# Side chains at the interface of a minibinder and a polyketide cyclase

The target was a polyketide cyclase: MSLKIEHRVGIAAPIDDVYDIIADIAAWPEWSPIHKKAEAVLRFGASIHLEEYYEGLGTWETDGIIADWTPLSHIHVTVPKPFYAGKLIRYFEFDALSEAGTSFSLGALFDGYLSEREGRAYRRFIRTGFEAFSEALKAKAEASFAAHPDRIASIIAKPDEVPKPRHKSPQKWLQTQFWGKKNK

The starting binder had 66 residues: PSEEQLEAYEKALKEHKKAKKKFRKKYFKARDTDVSVAEAVAYARRDFRKEKRAYQAYEKVVEAIL

Here is the predicted structure of the unmutated complex.
Amino acid sequence: MSLKIEHRVGIAAPIDDVYDIIADIAAWPEWSPIHKKAEAVLRFGASIHLEEYYEGLGTWETDGIIADWTPLSHIHVTVPKPFYAGKLIRYFEFDALSEAGTSFSLGALFDGYLSEREGRAYRRFIRTGFEAFSEALKAKAEASFAAHPDRIASIIAKPDEVPKPRHKSPQKWLQTQFWGKKNK
Amino acid sequence: PSEEQLEAYEKALKEHKKAKKKFRKKYFKARDTDVSVAEAVAYARRDFRKEKRAYQAYEKVVEAIL
């Protein structure tokens, strides 16, 4: 049996922008109200270290592994625990609501008797921290996107559906579309 | 969980892993050409959509067991 703590927020910015902010884990302390430290490169199997302040609980250190991720879709972090303590999974999910709207979910899954008891005891404080993190992300992504009216206009010009690839080269295929400009 | 729920879980997990593998193959082929994350996903758009649906179906089965 498992316990899930989750917060979801709607963000008026493209999924690319929201994902890029989250994927830059080392930058989280610059904007997140709960992160004193965040150290990782987003890569399968990489170690991640977080120092998160939760009002009412204090600072929590998390040492985990990036166990699964799909770009623009989800990131899963597994926090190893002793065998008798159960399991903890931290997750980040992204859903495109439109070309300029994103649903972002932040959650923690506590699996195992002791892990569930810990999560249940701290649920309210953890949820409050997740809400604060998510609202800061929303504010940053929306402000950044709103400052670029040229990108807003280019989204209106995009086709709703991308044709099937006809080229072996991804760059050549992308150049034949009415997409925005290419690489940074 | 019931036997039927366990069978649904295993099926959904298998389909999610299969869809992820297909998407990742095209995605990383695109990333080898120095395109952005967004451009690589656009190149693999069909497989991305399939993987996303399979992921959501898997999550739904997991939630039903919790």
């Amino acid at each position: 049996m498992s316990l899930k703590i989750e917060h979801r927020v709607g963000i008026a910015a493209p999924i690319d922008d929201v994902y890029d902010i989250i994927a830059d884990i080392a930058a989280w302390p610059e904007w997140s109200p709960i992160h004193k430290k965040a150290e990782a490169v987003l890569r399968f199997g990489a170690s991640i270290h977080l120092e998160e302040y939760y009002e009412g609980l204090g600072t929590w250190e998390t040492d985990g592994i990036i166990a699964d991720w799909t770009p623009l879709s989800h990131i899963h972090v597994t926090v190893p625990k002793p065998f008798y303590a159960g399991k903890l999974i931290r997750y980040f999910e992204f859903d495109a609501l439109s070309e300029a709207g994103t649903s972002f979910s932040l959650g923690a899954l506590f699996d195992g008797y002791l892990s569930e008891r810990e999560g249940r005891a701290y649920r309210r404080f953890i949820r409050t921290g997740f809400e604060a993190f998510s609202e800061a992300l929303k504010a940053k992504a929306e402000a950044s996107f709103a400052a670029h009216p040229d990108r807003i206009a280019s989204i209106i010009a995009k086709p709703d559906e991308v044709p099937k690839p006809r080229h072996k080269s991804p760059q050549k295929w992308l150049q034949t579309q009415f997409w925005g400009k290419k690489n940074k | 969980p019931s036997e039927e729920q366990l069978e649904a879980y295993e099926k959904a997990l298998k389909e999610h892993k299969k869809a992820k593998k297909k998407f990742r193959k095209k995605y990383f082929k695109a990333r080898d050409t120095d395109v952005s994350v967004a451009e690589a996903v656009a190149y693999a758009r069909r497989d991305f959509r399939k993987e996303k649906r399979a992921y959501q179906a898997y999550e739904k089965v997991v939630e039903a067991i919790l």

The binder formed two helices joined by a short loop. Helix 1 lay against target residues D68 to P71. Helix 2 ran from the target helix bearing D16 and Y19, past the target's L72, and across the strands bearing H74, H76, E93 and D95. All structures and effects on binding described here came from a structure prediction model, so they are plausible estimates and not measurements.

Each mutant was compared with the parent sequence, meaning the best design up to that point. Changes always refer to the binder, and target residues are identified as such.

## Around target T70 and E93

The mutant F23->R/S36->D ranked worse than the starting sequence. In helix 1, F23 had rested against target T70 and P71, while S36 in the loop had no steady partner. The mutant could not be placed reliably on the target. Arginine may have been a poor substitute for a ring lying against proline, although the two changes were not separated.

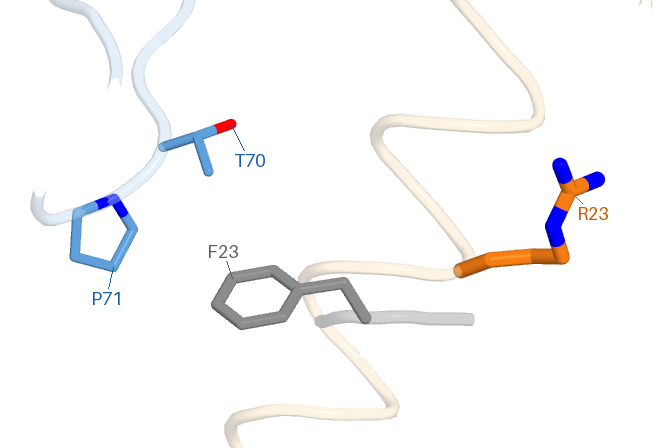
F23->R laid onto the parent's pose, with the old side chain gray, the new one orange, and target T70 and P71 blue. These views use one predicted model apiece and draw its polar contacts as dashes; some don't hold up in repeat predictions, and the text doesn't count them.

R45->V/Y55->R was predicted to weaken binding. Both positions lay in helix 2, but only Y55 had consistently engaged the target, leaning on its H74 and E93 and hydrogen bonding to its H76 and E93. No dependable pose emerged. Arginine could in principle pair with glutamate, but it probably could not reproduce the fit of a flat ring beside the histidines.

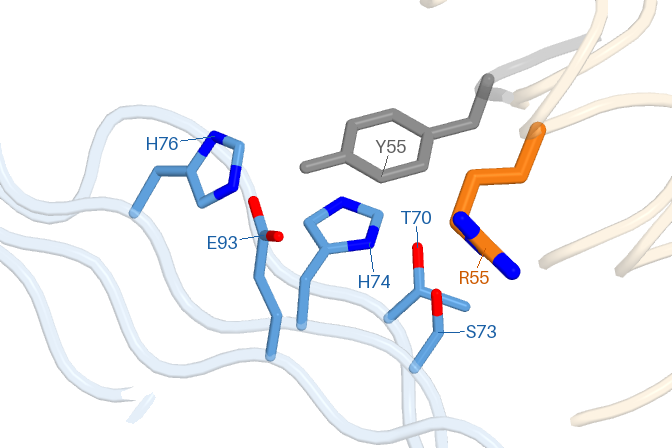
Y55->R with target H74, H76 and E93.

D32->A/E59->K ranked far better and became the parent sequence. In helix 2, E59 had held a negative charge close to target E93, whereas K59 lay against that glutamate and formed a salt bridge. The pose shifted, with binder K20 gaining a hydrogen bond to target T70 and binder V37 leaving target Y19. Position 32 had no steady contact in either form, so turning repulsion into attraction was the likelier explanation.

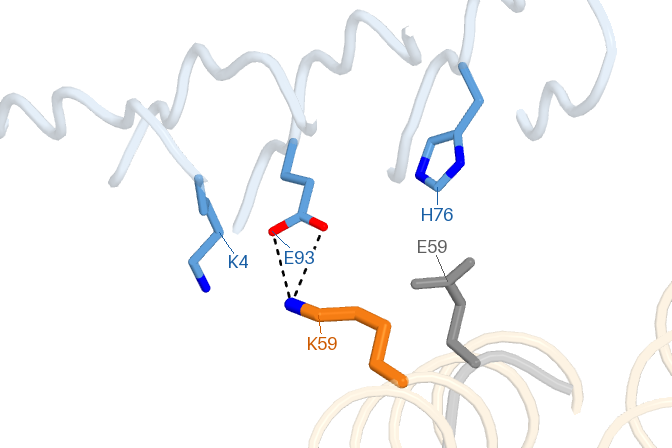
E59->K with target K4, H76 and E93.

With F48->L/E51->R, computed binding went down sharply. In the middle of helix 2, F48 had nestled among target T70, L72, S73 and I155, and E51 had hydrogen bonded to target T70. The mutant's placement was uncertain. Leucine offers less surface than phenylalanine, and arginine cannot accept a hydrogen bond as glutamate does, so either change could have contributed.

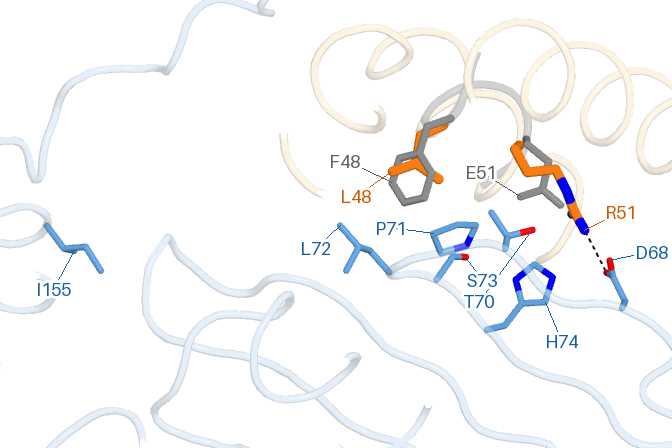
F48->L and E51->R with target T70, L72, S73 and I155.

## Helix 1, the loop and the target's strands

R24->F/A30->I was predicted to strengthen binding, and both changes were carried forward. In helix 1, R24 had touched target W69 and hydrogen bonded to its backbone. F24 gave up that bond but reached target F44, W69, T70, P71 and W179, a largely nonpolar patch that plausibly suited a hydrophobic side chain. Binder K20 also gained contact with target F44 and hydrogen bonds to target H74 and the W69 backbone. Position 30 had no lasting partner before or after.

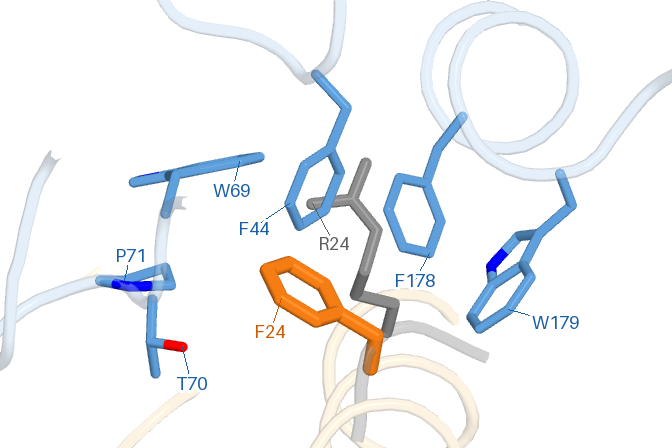
R24->F with target F44, W69, P71 and W179.

K52->Y/Q56->N was a much poorer predicted binder. From helix 2, K52 had formed a salt bridge with target D95 and hydrogen bonds to target S73 and the F94 backbone, while binder Q56 had no regular contact. The model found no convincing arrangement for the mutant. A bulky ring may have fitted badly into this polar site.

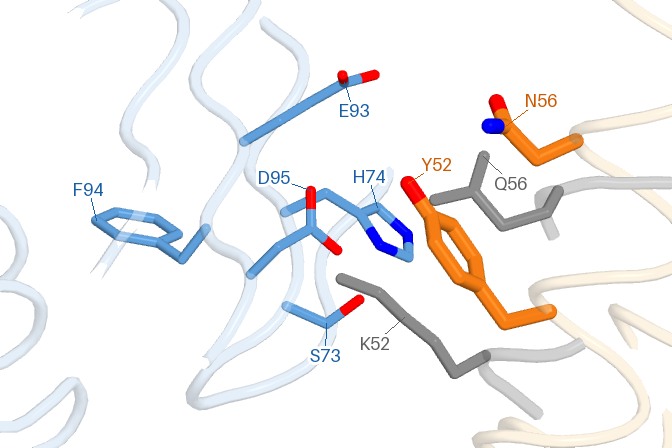
K52->Y and Q56->N laid onto the parent's pose, with target S73, F94 and D95.

F28->N/D34->G was predicted to be harmful. F28 in helix 1 had lain against target Q175, F178 and W179, and D34 in the loop had formed a salt bridge with target R166. Neither replacement kept a steady contact. The binder shifted and its V37 met target L72, which apparently did not make up for the lost aromatic packing and charge pair.

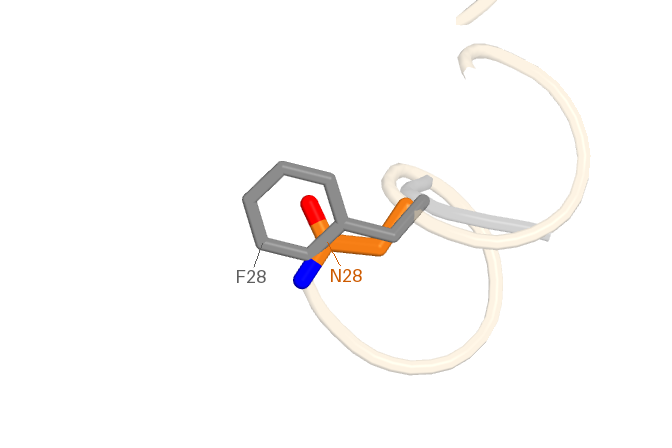
F28->N, with the parent binder laid onto the mutant's pose.

Computed binding fell steeply for K20->W/K29->W. In helix 1, K20 had touched target F44, paired with target D68, and hydrogen bonded to target T70, H74 and the W69 backbone. Binder K29 had no stable partner. No trustworthy pose was obtained, but tryptophan at position 20 was probably too large and rigid to serve this cluster of polar groups.

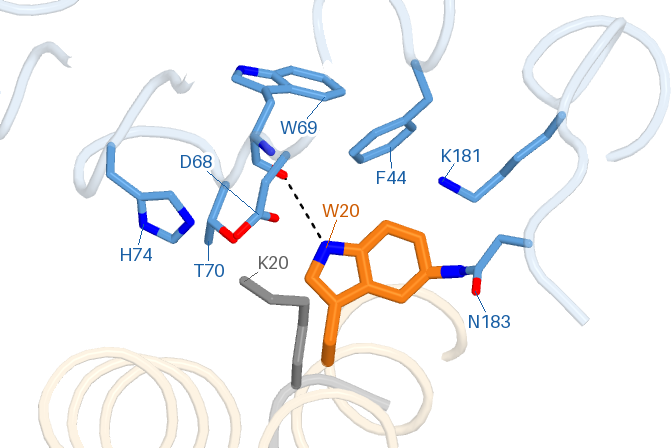
K20->W with target F44, D68, W69, T70 and H74.

## The patches at target F44 and L72

F24->M/Y55->F ranked about the same, and the parent sequence was retained. M24 still covered target F44, W69 and P71, though not T70 or W179, and binder F23 lost touch with target P71. F55 stayed against target H74, H76 and E93 without tyrosine's hydrogen bonds. This suggested that the ring mattered more than the hydroxyl at position 55, and that position 24 did not have to be aromatic.

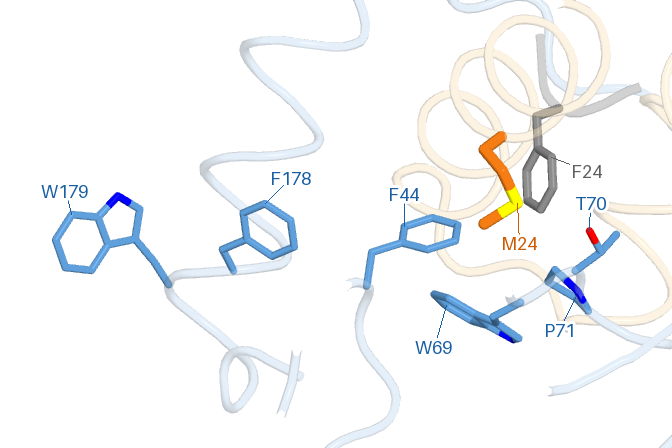
F24->M with target F44, W69, P71 and W179.

F48->L/K52->Y was predicted to weaken binding greatly. It removed both the ring that had sat by target L72 and I155 and the amine that had reached target S73, F94 and D95, and the resulting complex was poorly defined. Each change had already appeared in a much poorer mutant, but combining them could not show which cost more.

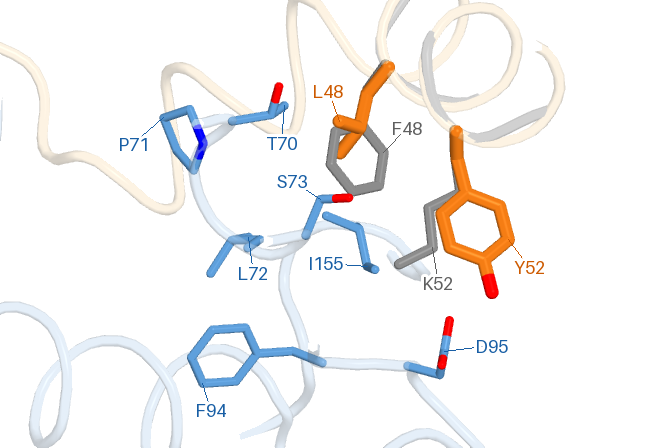
F48->L and K52->Y laid onto the parent's pose, with target L72, S73, D95 and I155.

F24->M/A38->G was predicted to be harmless, without displacing the parent sequence. M24 again lay against target F44, W69 and P71. Early in helix 2, A38 had rested on target D16, whereas glycine only grazed target D16, L72 and S154. Binder V37 and L66 picked up target L72 and S2, respectively, while binder F23 lost target P71. The alanine's methyl group seemed dispensable in this setting.

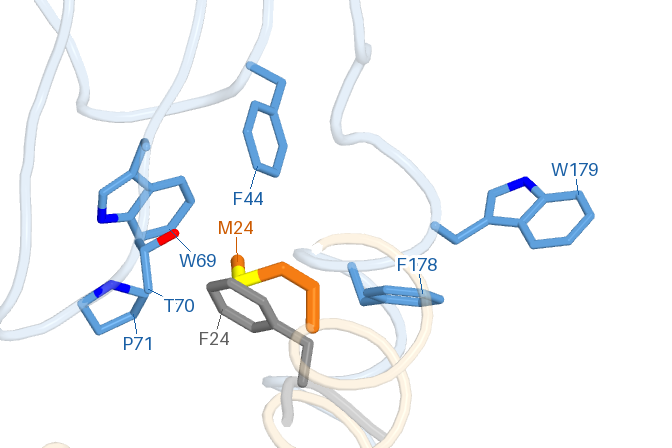
F24->M with target F44, W69, T70 and P71.

A42->Y/K52->N left computed binding about level and was not kept. In helix 2, A42 had only brushed the target, while Y42 settled against its S154, I155, P159 and V162. N52 kept the hydrogen bond to target S73 but lost the links to target F94 and D95. In the shifted pose, binder V35 met target P165 and binder Y43 hydrogen bonded to the backbone of target P163. The gains may have offset the losses, or a small polar residue may have sufficed at position 52.

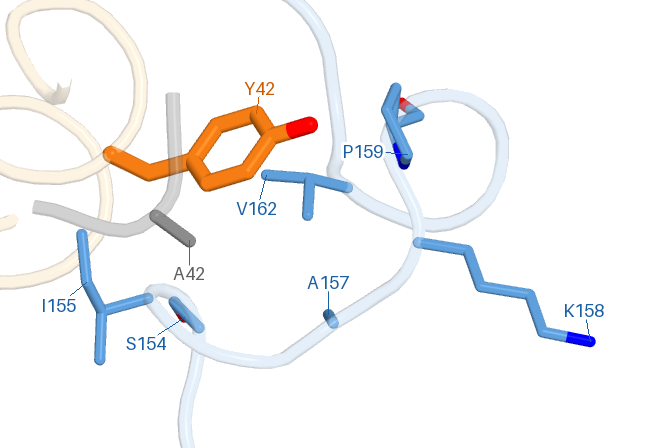
A42->Y with target S154, I155, P159 and V162.

F48->D/K59->Y ranked far worse. Aspartate put a charge where a ring had met the nonpolar target residues L72 and I155, and tyrosine could not maintain the salt bridge to target E93. Both were plausible penalties, since burying a charge means stripping away its water and losing a charge pair removes attraction. There was no reliable pose to confirm either.

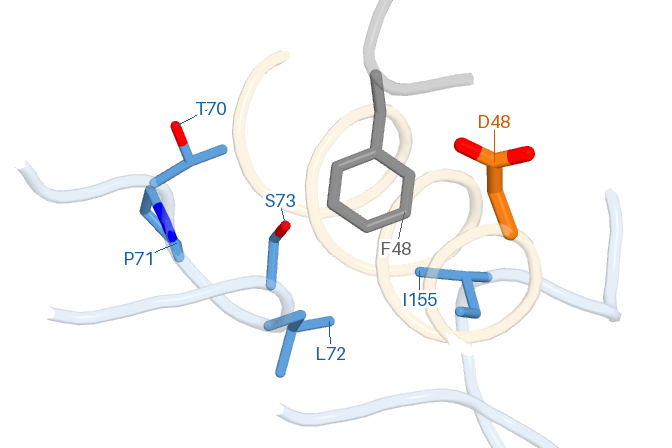
F48->D laid onto the parent's pose, with target T70, L72, S73 and I155.

## The target's C-terminal stretch

F24->M/F28->K was predicted to be very harmful. K28 held none of the contacts that F28 had made with target Q175, F178 and W179. The binder moved, bringing its V37 to target L72 and leaving its M24 on just target W69 and P71. Because F24->M had been tolerated in other pairings, the charged replacement at position 28 was the likelier cause.

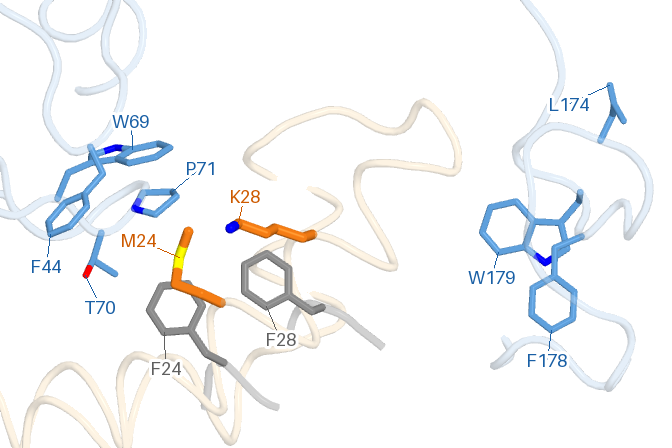
F24->M and F28->K with target W69, P71, F178 and W179.

F28->Y/Y43->L was a poorer predicted binder. The pose shifted, and Y28 merely skimmed target W69. In helix 2, Y43 had lain along target P159, E161, V162 and P163 and hydrogen bonded to the E161 backbone, but leucine had no steady hold on that loop. The added hydroxyl at position 28, the lost ring at position 43, or both could have been responsible.

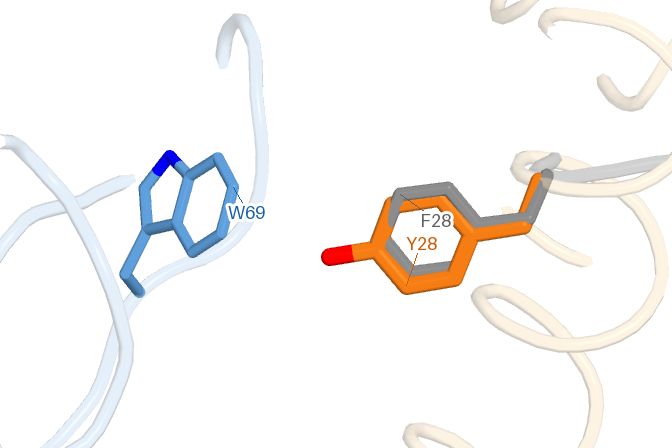
F28->Y with target W69, the parent binder laid onto the mutant's pose.

## The polar sites at target D68 and D95

For K20->M/K52->R, computed binding dropped a long way. Methionine resembles lysine in length but lacks the amine that had bonded to target D68, W69, T70 and H74. Arginine preserved the charge that had paired with target D95, although its broader tip may have fitted poorly. The binder's position was unresolved, so these remained chemical inferences.

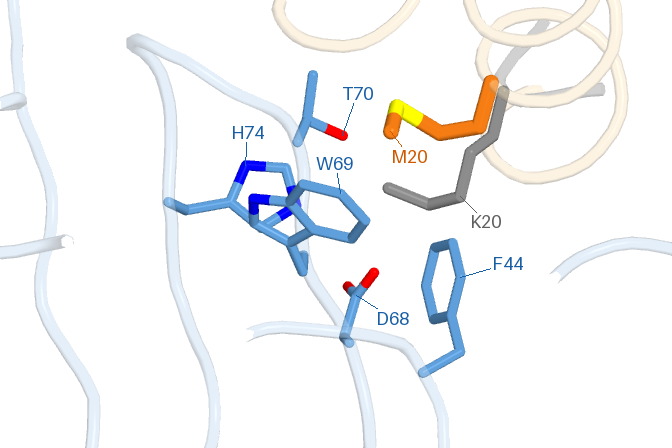
K20->M laid onto the parent's pose, with target F44, D68, T70 and H74.

K20->Q/F24->M ranked better and became the parent sequence. Q20 stayed against target F44 and hydrogen bonded to target D68, T70 and the W69 backbone. The lysine's salt bridge and its bond to target H74 were gone, but target D68 gained a salt bridge from binder K17 and a hydrogen bond from binder H16. M24 covered target F44, W69 and P71. Since earlier mutants with M24 had brought no gain, the rearranged polar network was a reasonable explanation, though Q20 was never tested alone.

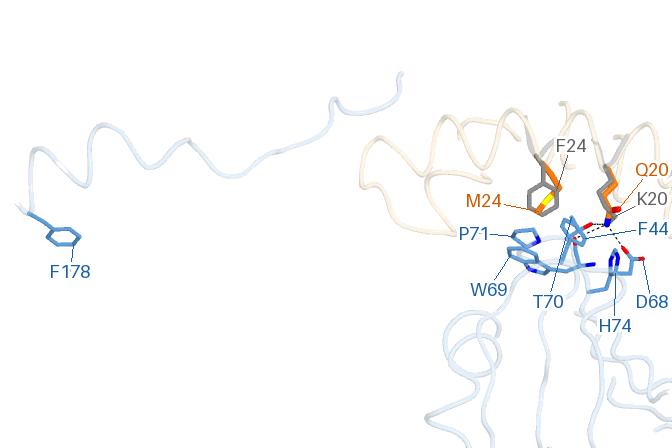
K20->Q and F24->M with target F44, D68, W69, T70 and P71.

K52->L/Y55->N was predicted to weaken binding severely. Leucine could supply none of the lysine's polar bonds to target S73, F94 and D95, and asparagine lacked the ring that had lain against target H74, H76 and E93. The model did not settle on a pose, consistent with the loss of neighboring supports on helix 2.

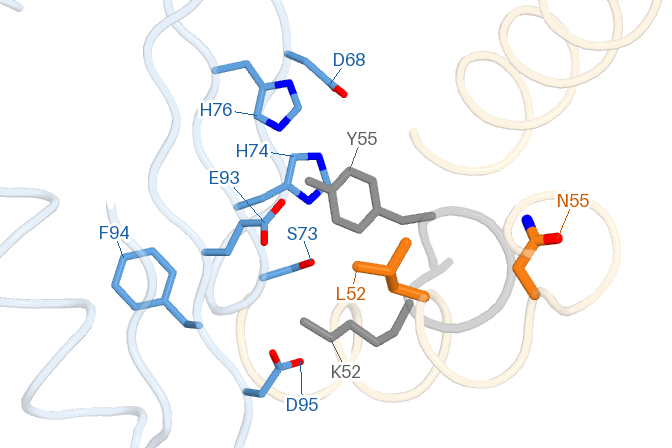
K52->L and Y55->N laid onto the parent's pose, with target S73, H74, H76, E93 and D95.

## The interface as a whole

The best design overall carried K20->Q/R24->M/A30->I/D32->A/E59->K. It ranked far better than the start, and its interface was predicted with confidence.

Its sequence was: PSEEQLEAYEKALKEHKKAQKKFMKKYFKIRATDVSVAEAVAYARRDFRKEKRAYQAYKKVVEAIL

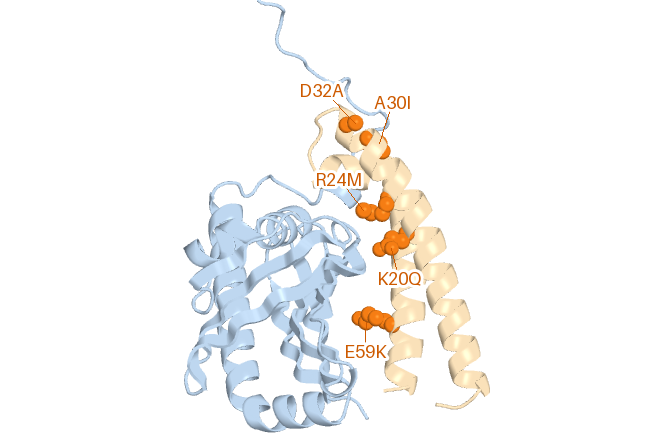
The final complex, with the target pale blue, the binder pale orange, and side chains that differ from the start as orange spheres.

Because changes came in pairs, the preferences of single positions were inferred. On binder helix 1, the predictions favored a flexible hydrogen bond donor at position 20, glutamine or lysine, facing target D68 and T70. They also favored methionine or phenylalanine at 24 against target F44, W69 and P71, and keeping phenylalanine at 23 and 28.

On helix 2, they favored Y43 along the target's P159 to P163 loop, F48 against target L72 and I155, and E51 beside target T70. Position 52 suited lysine near target S73 and D95, with asparagine tolerated alongside binder Y42. Position 55 suited an aromatic ring by the target's histidines, and position 59 a positive charge opposite target E93.

The predictions argued against an acid at binder position 48 or 59, tryptophan or methionine at 20, and tyrosine, leucine or arginine at 52. They also disfavored every mutant that gave up the ring at 23, 28, 43, 48 or 55.